# Recognition of *Helicobacter pullorum* beta-lactamase by a helical minibinder

The starting design was an 88-residue minibinder whose two helices and connecting loop lay against a beta-lactamase from *Helicobacter pullorum*.

Target sequence: MKKSVFLILCLSGLAIAQQSNIYIYDGNAQSQAEAIWANWVEEFNYNKEACEAGRASACFKVGNAYRGGTGVKRSYKKSQEYFRKACKMGNEYGCMNMD

Starting binder: SEIEEQKAVLREQEAAKAKKQAELKQAKKEYNAADPDDEDGEISEKGGKEQHRLMMKILTLKVKIKNVTKGIAQQKAVIAALEALAAQ

Predicted complex (target, then binder):
């Protein structure tokens, strides 16, 4: 009896906390999205620097970032430029993604 | 009953998830239909700001869907525990 009532009260408290988390979650969703975007910007900048340093796979990743708009404004023109650069450097995925 | 009340909360969570999934599908459609380059291959300032707005909307919806999905899993566990207790 007492243990069962205690368990029910704990589960009711958990349900209330879940509802509170739902409200907090919606308020935090935009800041979490901003953090995801910030991480993509850092990855883009790293790959852009590595591409300029002659790493073909990084040039392909920069092309992907421009194609999807991940961490940078989407641009088909820039995407094709970096895929072509990766291809010339020996990255076959760059070659496969050129028009 | 308590079980019925918790199942009603679950149904509301599932409906909210379905609504957000539909919004995400529409936002992705709008994002993919936008052509970021003009006829000269340049991104207009207005086009670039709209793309960013849509990307942030997509990311926000994905986070909301991920978290409501976690809440649904927790709610199902609560209901299962209540059902097991009632069966004693």
């Amino acid at each position: 009896m007492k243990k069962s009532v205690f368990l029910i009260l704990c589960l009711s408290g958990l349900a209330i906390a879940q509802q509170s988390n739902i409200y907090i979650y919606d308020g935090n969703a935009q800041s979490q999205a901003e953090a995801i975007w910030a991480n993509w910007v850092e990855e883009f900048n790293y790959n852009k620097e590595a591409c300029e340093a002659g790493r073909a796979s990084a040039c392909f990743k920069v092309g992907n970032a421009y194609r999807g708009g991940t961490g940078v404004k989407r641009s088909y023109k820039k995407s094709q430029e970096y895929f072509r650069k990766a291809c010339k450097m020996g990255n076959e995925y760059g070659c496969m993604n050129m028009d | 009953s308590e079980i019925e009340e918790q199942k009603a909360v679950l149904r509301e969570q599932e409906a909210a998830k379905a609504k957000k999934q539909a919004e995400l599908k529409q936002a992705k459609k709008e994002y993919n239909a936008a052509d970021p380059d003009d006829e000269d291959g340049e991104i207009s300032e207005k086009g670039g700001k709209e793309q960013h707005r849509l990307m942030m909307k997509i990311l926000t919806l994905k986070v909301k869907i991920k978290n409501v999905t976690k809440g649904i899993a927790q709610q199902k566990a609560v209901i299962a525990a209540l059902e097991a207790l009632a069966a004693q």

On binder helix 2, His52, Met55, Met56 and Leu59 covered a patch around the target's Ala33, Trp37 and Trp40. The binder's Tyr31, Ala34, Pro36 and Gln51 gathered around target Arg74. All structures were predicted, and the effect of each swap was inferred from computation rather than measured. Each design was built on the best so far, called the reference.

## The loop and helix 1

D38P replaced a binder loop aspartate with no lasting target contact. The variant was predicted to be a stronger binder and became the reference. Pro38 made no steady contact either, but neighbouring Asp37 now engaged target Ser75 and Lys77. Proline may have stiffened the loop in a suitable shape.

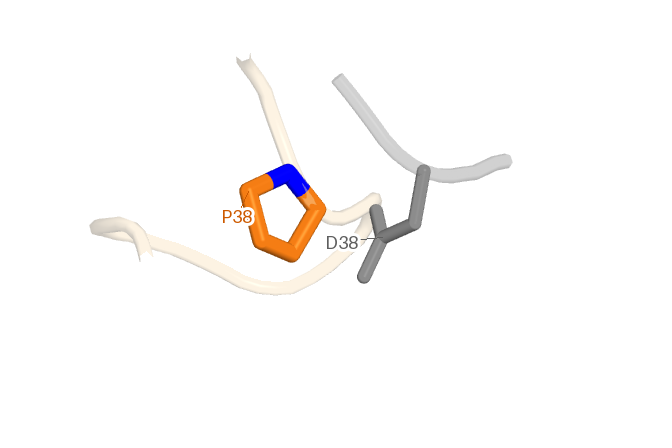
D38P, with the old side chain gray and the new orange; target residues, blue in other close-ups, were too distant to draw. The close-ups each come from a single predicted structure, whose polar contacts are dashed; the text counts only contacts that most of the models share.

A34W enlarged a loop alanine whose backbone hydrogen-bonded to target Arg74. Essentially, it left predicted binding as it was, and was not kept. Tryptophan retained the bond, which needed no particular side chain.

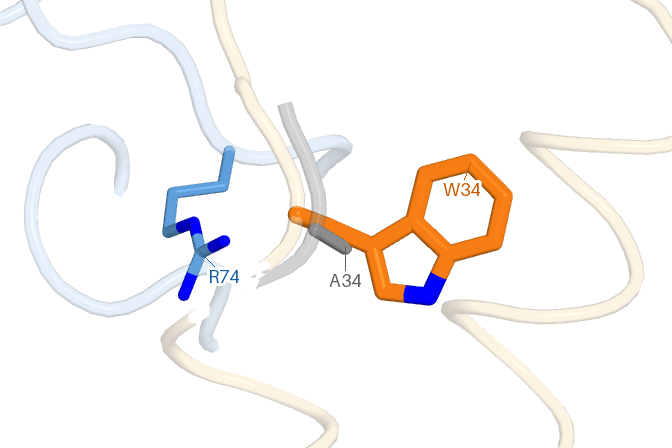
A34W beside target Arg74.

Q13W+A34Y changed that alanine and a glutamine with no steady contact in the reference. The pair made the modelled interaction weaker. Binder Trp13 lay against target Gln18, Gln19 and Ile22, and Tyr34 kept the backbone bond, but binder Asp37 lost its hydrogen bonds to the target backbone. That loss may have outweighed the added packing.

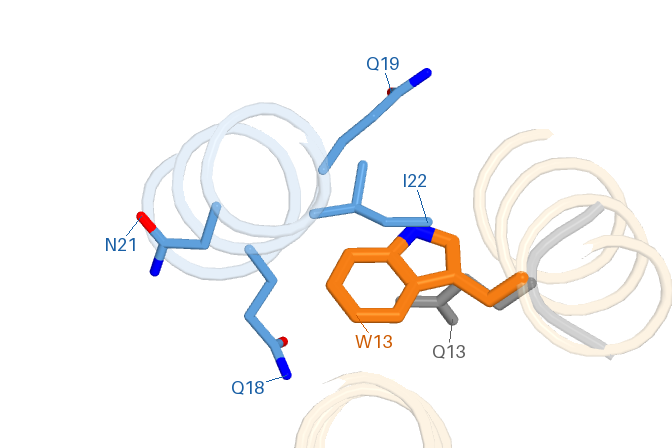
Q13W near target Gln18, Gln19 and Ile22.

## The middle of the helices and loop position 37

K17L+N67R replaced a lysine lacking steady contact and an asparagine resting on target Tyr25. Engineered into the reference, the swaps greatly loosened predicted binding. Binder Arg67 reached target Ile24, Gly27 and Gln32, while binder Lys64 lost its packing against target Asp26. The arginine may have disturbed its neighbour, although neither swap was tested alone.

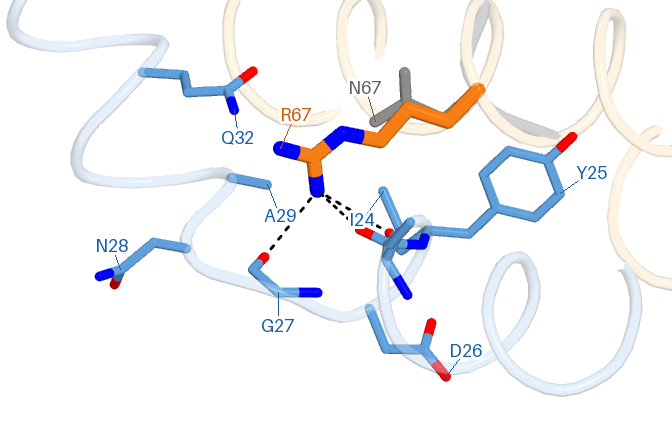
N67R among target Ile24, Tyr25, Gly27 and Gln32.

D37N+M55T altered the aspartate bonded to target Ser75, Tyr76 and Lys77, and a methionine lying on target Trp37. When both were introduced, predicted binding declined sharply. No reliable pose emerged, so the contacts offered no explanation. Losing either the negative charge or the long nonpolar side chain could have been responsible.

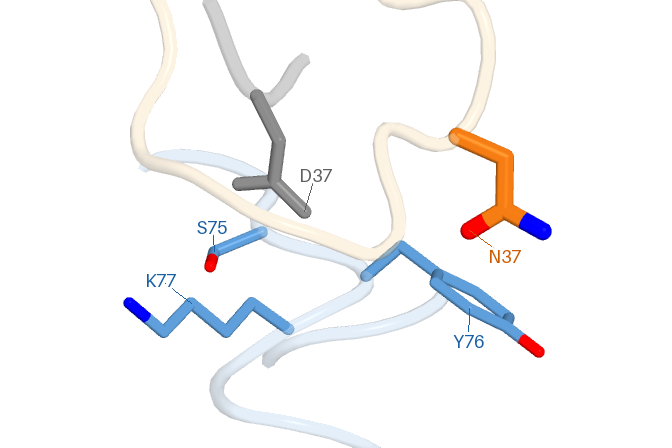
D37N overlaid on the reference pose, beside target Ser75, Tyr76 and Lys77.

D37P+K64E changed the same aspartate and a lysine touching target Asp26 and Ala29. This design was a weaker binder in the prediction. Binder Pro37 merely touched target Tyr76, the loop lost contacts with target Arg74, and binder Glu64 sat near target Asp26. Missing hydrogen bonds and repulsion between the acids were both plausible costs.

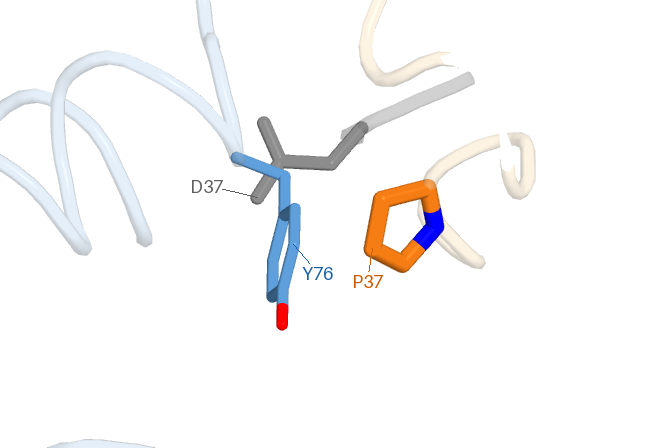
D37P beside target Tyr76.

A16Y+N67K replaced a helix 1 alanine without a steady partner and the asparagine on target Tyr25. Relative to the reference, the pair made the computed interaction stronger, and both were carried forward. Binder Tyr16 packed against target Ile22 and Tyr25 and hydrogen-bonded to Asp26. Binder Lys67 stayed on target Tyr25 and bonded to the backbone of Gly27. Either could have helped, since each combined packing with a hydrogen-bond donor.

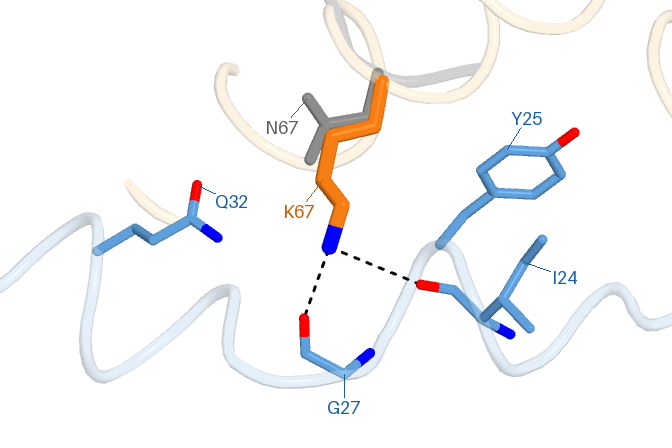
N67K near target Ile24, Tyr25, Gly27 and Gln32.

D37Y+K64F put aromatic rings in place of the aspartate holding target Ser75 through Lys77 and the lysine now salt-bridged to target Asp26. The modelled interaction became far weaker, and the binder could not be placed with confidence. Presumably the rings could not substitute for the charged groups.

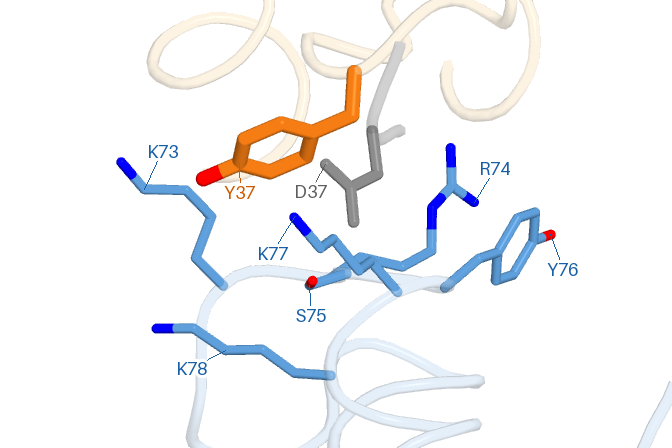
D37Y overlaid on the reference pose, with target Lys73 through Lys78.

## Around target Lys73 and Arg74

A34V put a branched side chain on the residue whose backbone held target Arg74. The swap roughly preserved predicted binding, and the reference stayed unchanged. The backbone bond survived, while binder Pro36 and Asp37 lost touch with target Arg74 and Ser75, respectively, at little apparent cost.

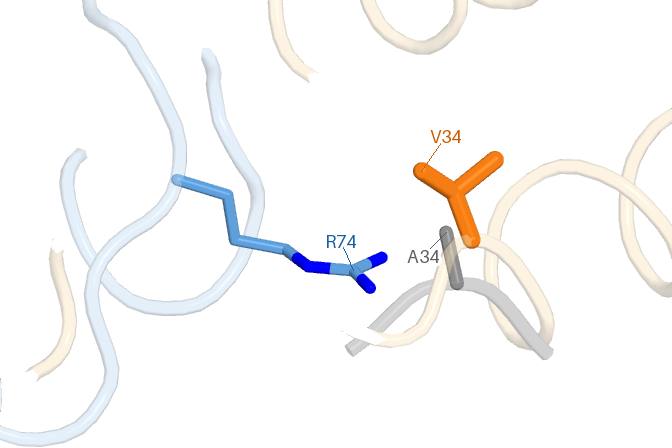
A34V beside target Arg74.

D40L+Q75M replaced a loop aspartate without steady contact and a glutamine that grazed target Ala17. With these swaps, computed binding declined steeply. Neither new residue engaged the target. The loop shed the same contacts as with A34V, so those losses did not explain the drop.

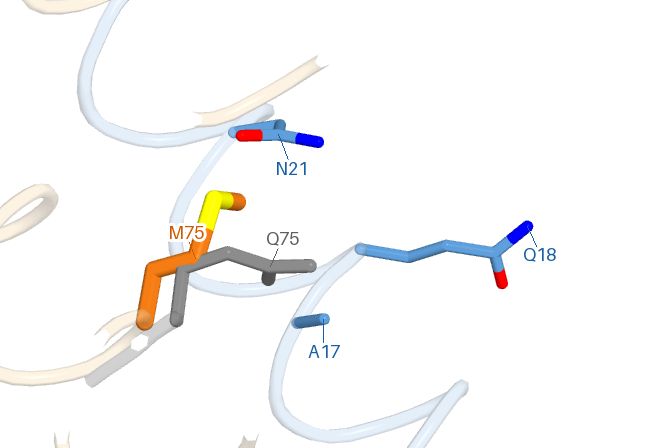
Q75M near target Ala17, Gln18 and Asn21.

G47N+V78L changed a helix 2 glycine with no regular partner and a valine against target Leu14. The variant was predicted to bind more strongly and became the reference. Neither new side chain made steady contact, but binder Ser44 gained hydrogen bonds to target Lys73. Replacing a flexible glycine may have steadied the helix, though its effect was not isolated.

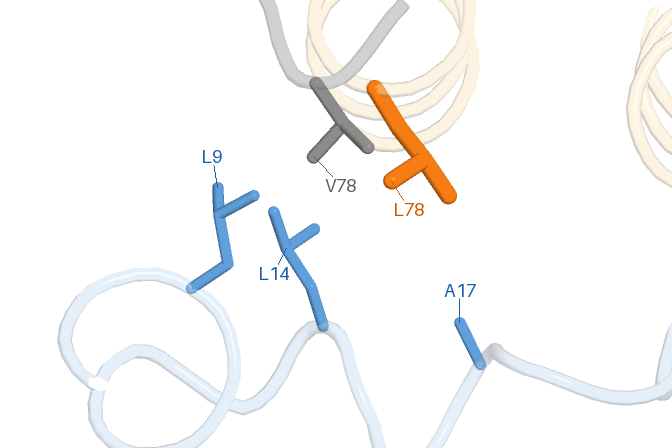
V78L with target Leu9, Leu14 and Ala17.

Y31E+N32E replaced a tyrosine that lay on target Arg74 and bonded to the Gly68 backbone, plus an asparagine that brushed Arg74. The net effect was to reduce predicted binding. Binder Glu31 formed a salt bridge with the arginine, but the tyrosine's side-chain contacts vanished, as did hydrogen bonds from binder Ala34, Ser44 and Gln51. Charge pairing apparently could not replace that network.

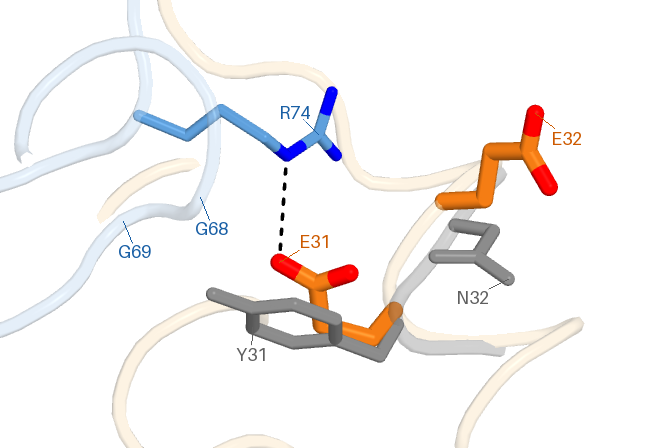
Y31E+N32E beside target Gly68, Gly69 and Arg74.

## The helix 2 face and the ends of the interface

H52F+V63E altered a histidine on target Trp37 and a valine against target Ala29 and Gln32. Together they made the predicted interaction much weaker, leaving no trustworthy pose to inspect. Burying a charge in the valine's place was one possible cause.

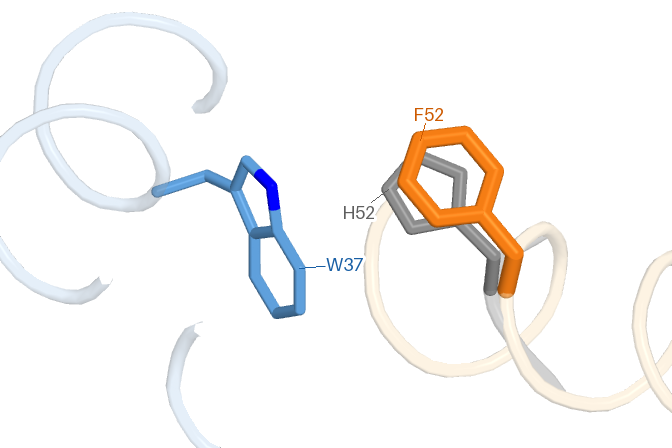
H52F overlaid on the reference pose, beside target Trp37.

A34V+L82Y changed the alanine bonded to target Arg74 and a leucine that by then had no steady contact. Engineered into the reference, the pair tightened predicted binding and was kept. Binder Val34 retained the backbone bond, and binder Tyr82 hydrogen-bonded to the backbone of target Leu9. Because A34V alone had been neutral in an earlier reference, the tyrosine was the likelier contributor.

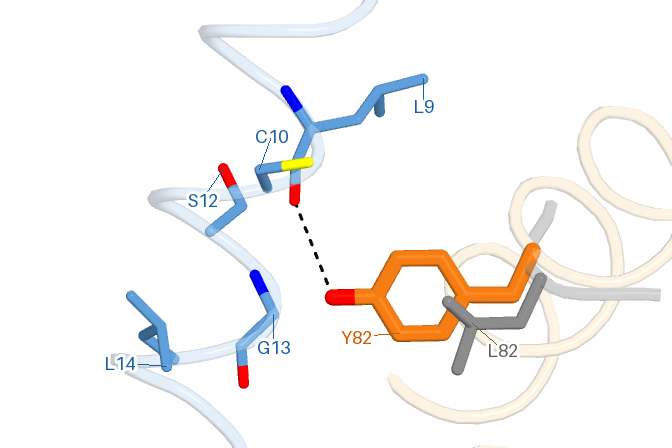
L82Y near target Leu9, Ser12 and Leu14.

V68D+Y82F replaced a valine on target Tyr25 and the tyrosine bonded to target Leu9. When they were introduced, modelled binding declined. The pose shifted, with binder Asp68 near target Asp26 and binder Phe82 against target Ile8 and Leu11. Charge repulsion, the missing hydroxyl or both may have been to blame.

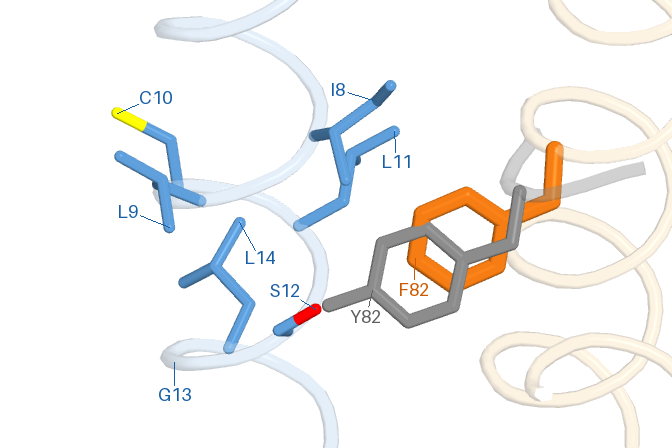
Y82F near target Ile8, Leu9 and Leu11.

N32Y enlarged the asparagine that only brushed target Arg74. As a variant of the reference, it was predicted to be a weaker binder. The ring packed against the arginine, but binder Leu59 lost contact with target Trp37, and binder Lys67 its bond to target Gly27. Accommodating the bulk may have nudged helix 2.

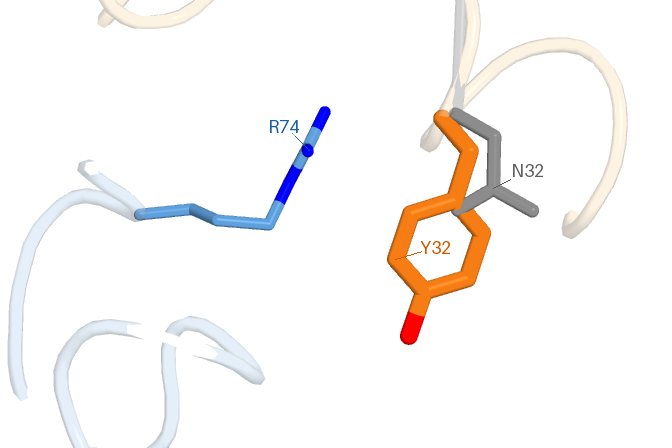
N32Y beside target Arg74.

## The interface as a whole

The best design combined A16Y+A34V+D38P+G47N+N67K+V78L+L82Y. It had a confidently modelled interface and was predicted to bind far better than the start.

Final binder: SEIEEQKAVLREQEAYKAKKQAELKQAKKEYNAVDPDPEDGEISEKNGKEQHRLMMKILTLKVKIKKVTKGIAQQKALIAAYEALAAQ

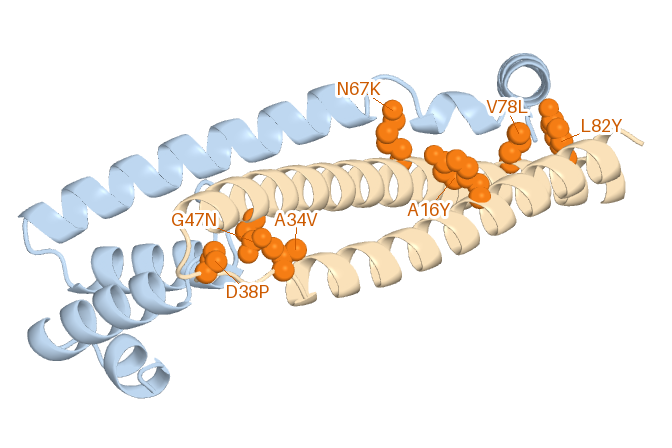
The final complex, with the target pale blue, the binder pale orange and side chains changed from the start as orange spheres.

The predictions favored a largely nonpolar helix 2 face, with binder His52, Met55, Met56, Leu59 and Val63 covering the target from Ala29 to Trp40. Around target Tyr25 and Asp26, they favored a binder offering Tyr16, Lys64, Lys67 and Val68, which combined packing, hydrogen bonds and positive charge. Along target Lys73 through Lys77, the preferred binder had the ring and hydroxyl of Tyr31, the carboxylate of Asp37 and a supporting Pro38. At the other end, a hydroxyl-bearing ring appeared to suit binder position 82.

Binder position 34, which bonded through its backbone, tolerated both valine and tryptophan. The changes to avoid, judged mostly from paired swaps, were replacing binder Asp37, placing acids at positions 31, 63, 64 or 68, and adding a bulky ring at position 32.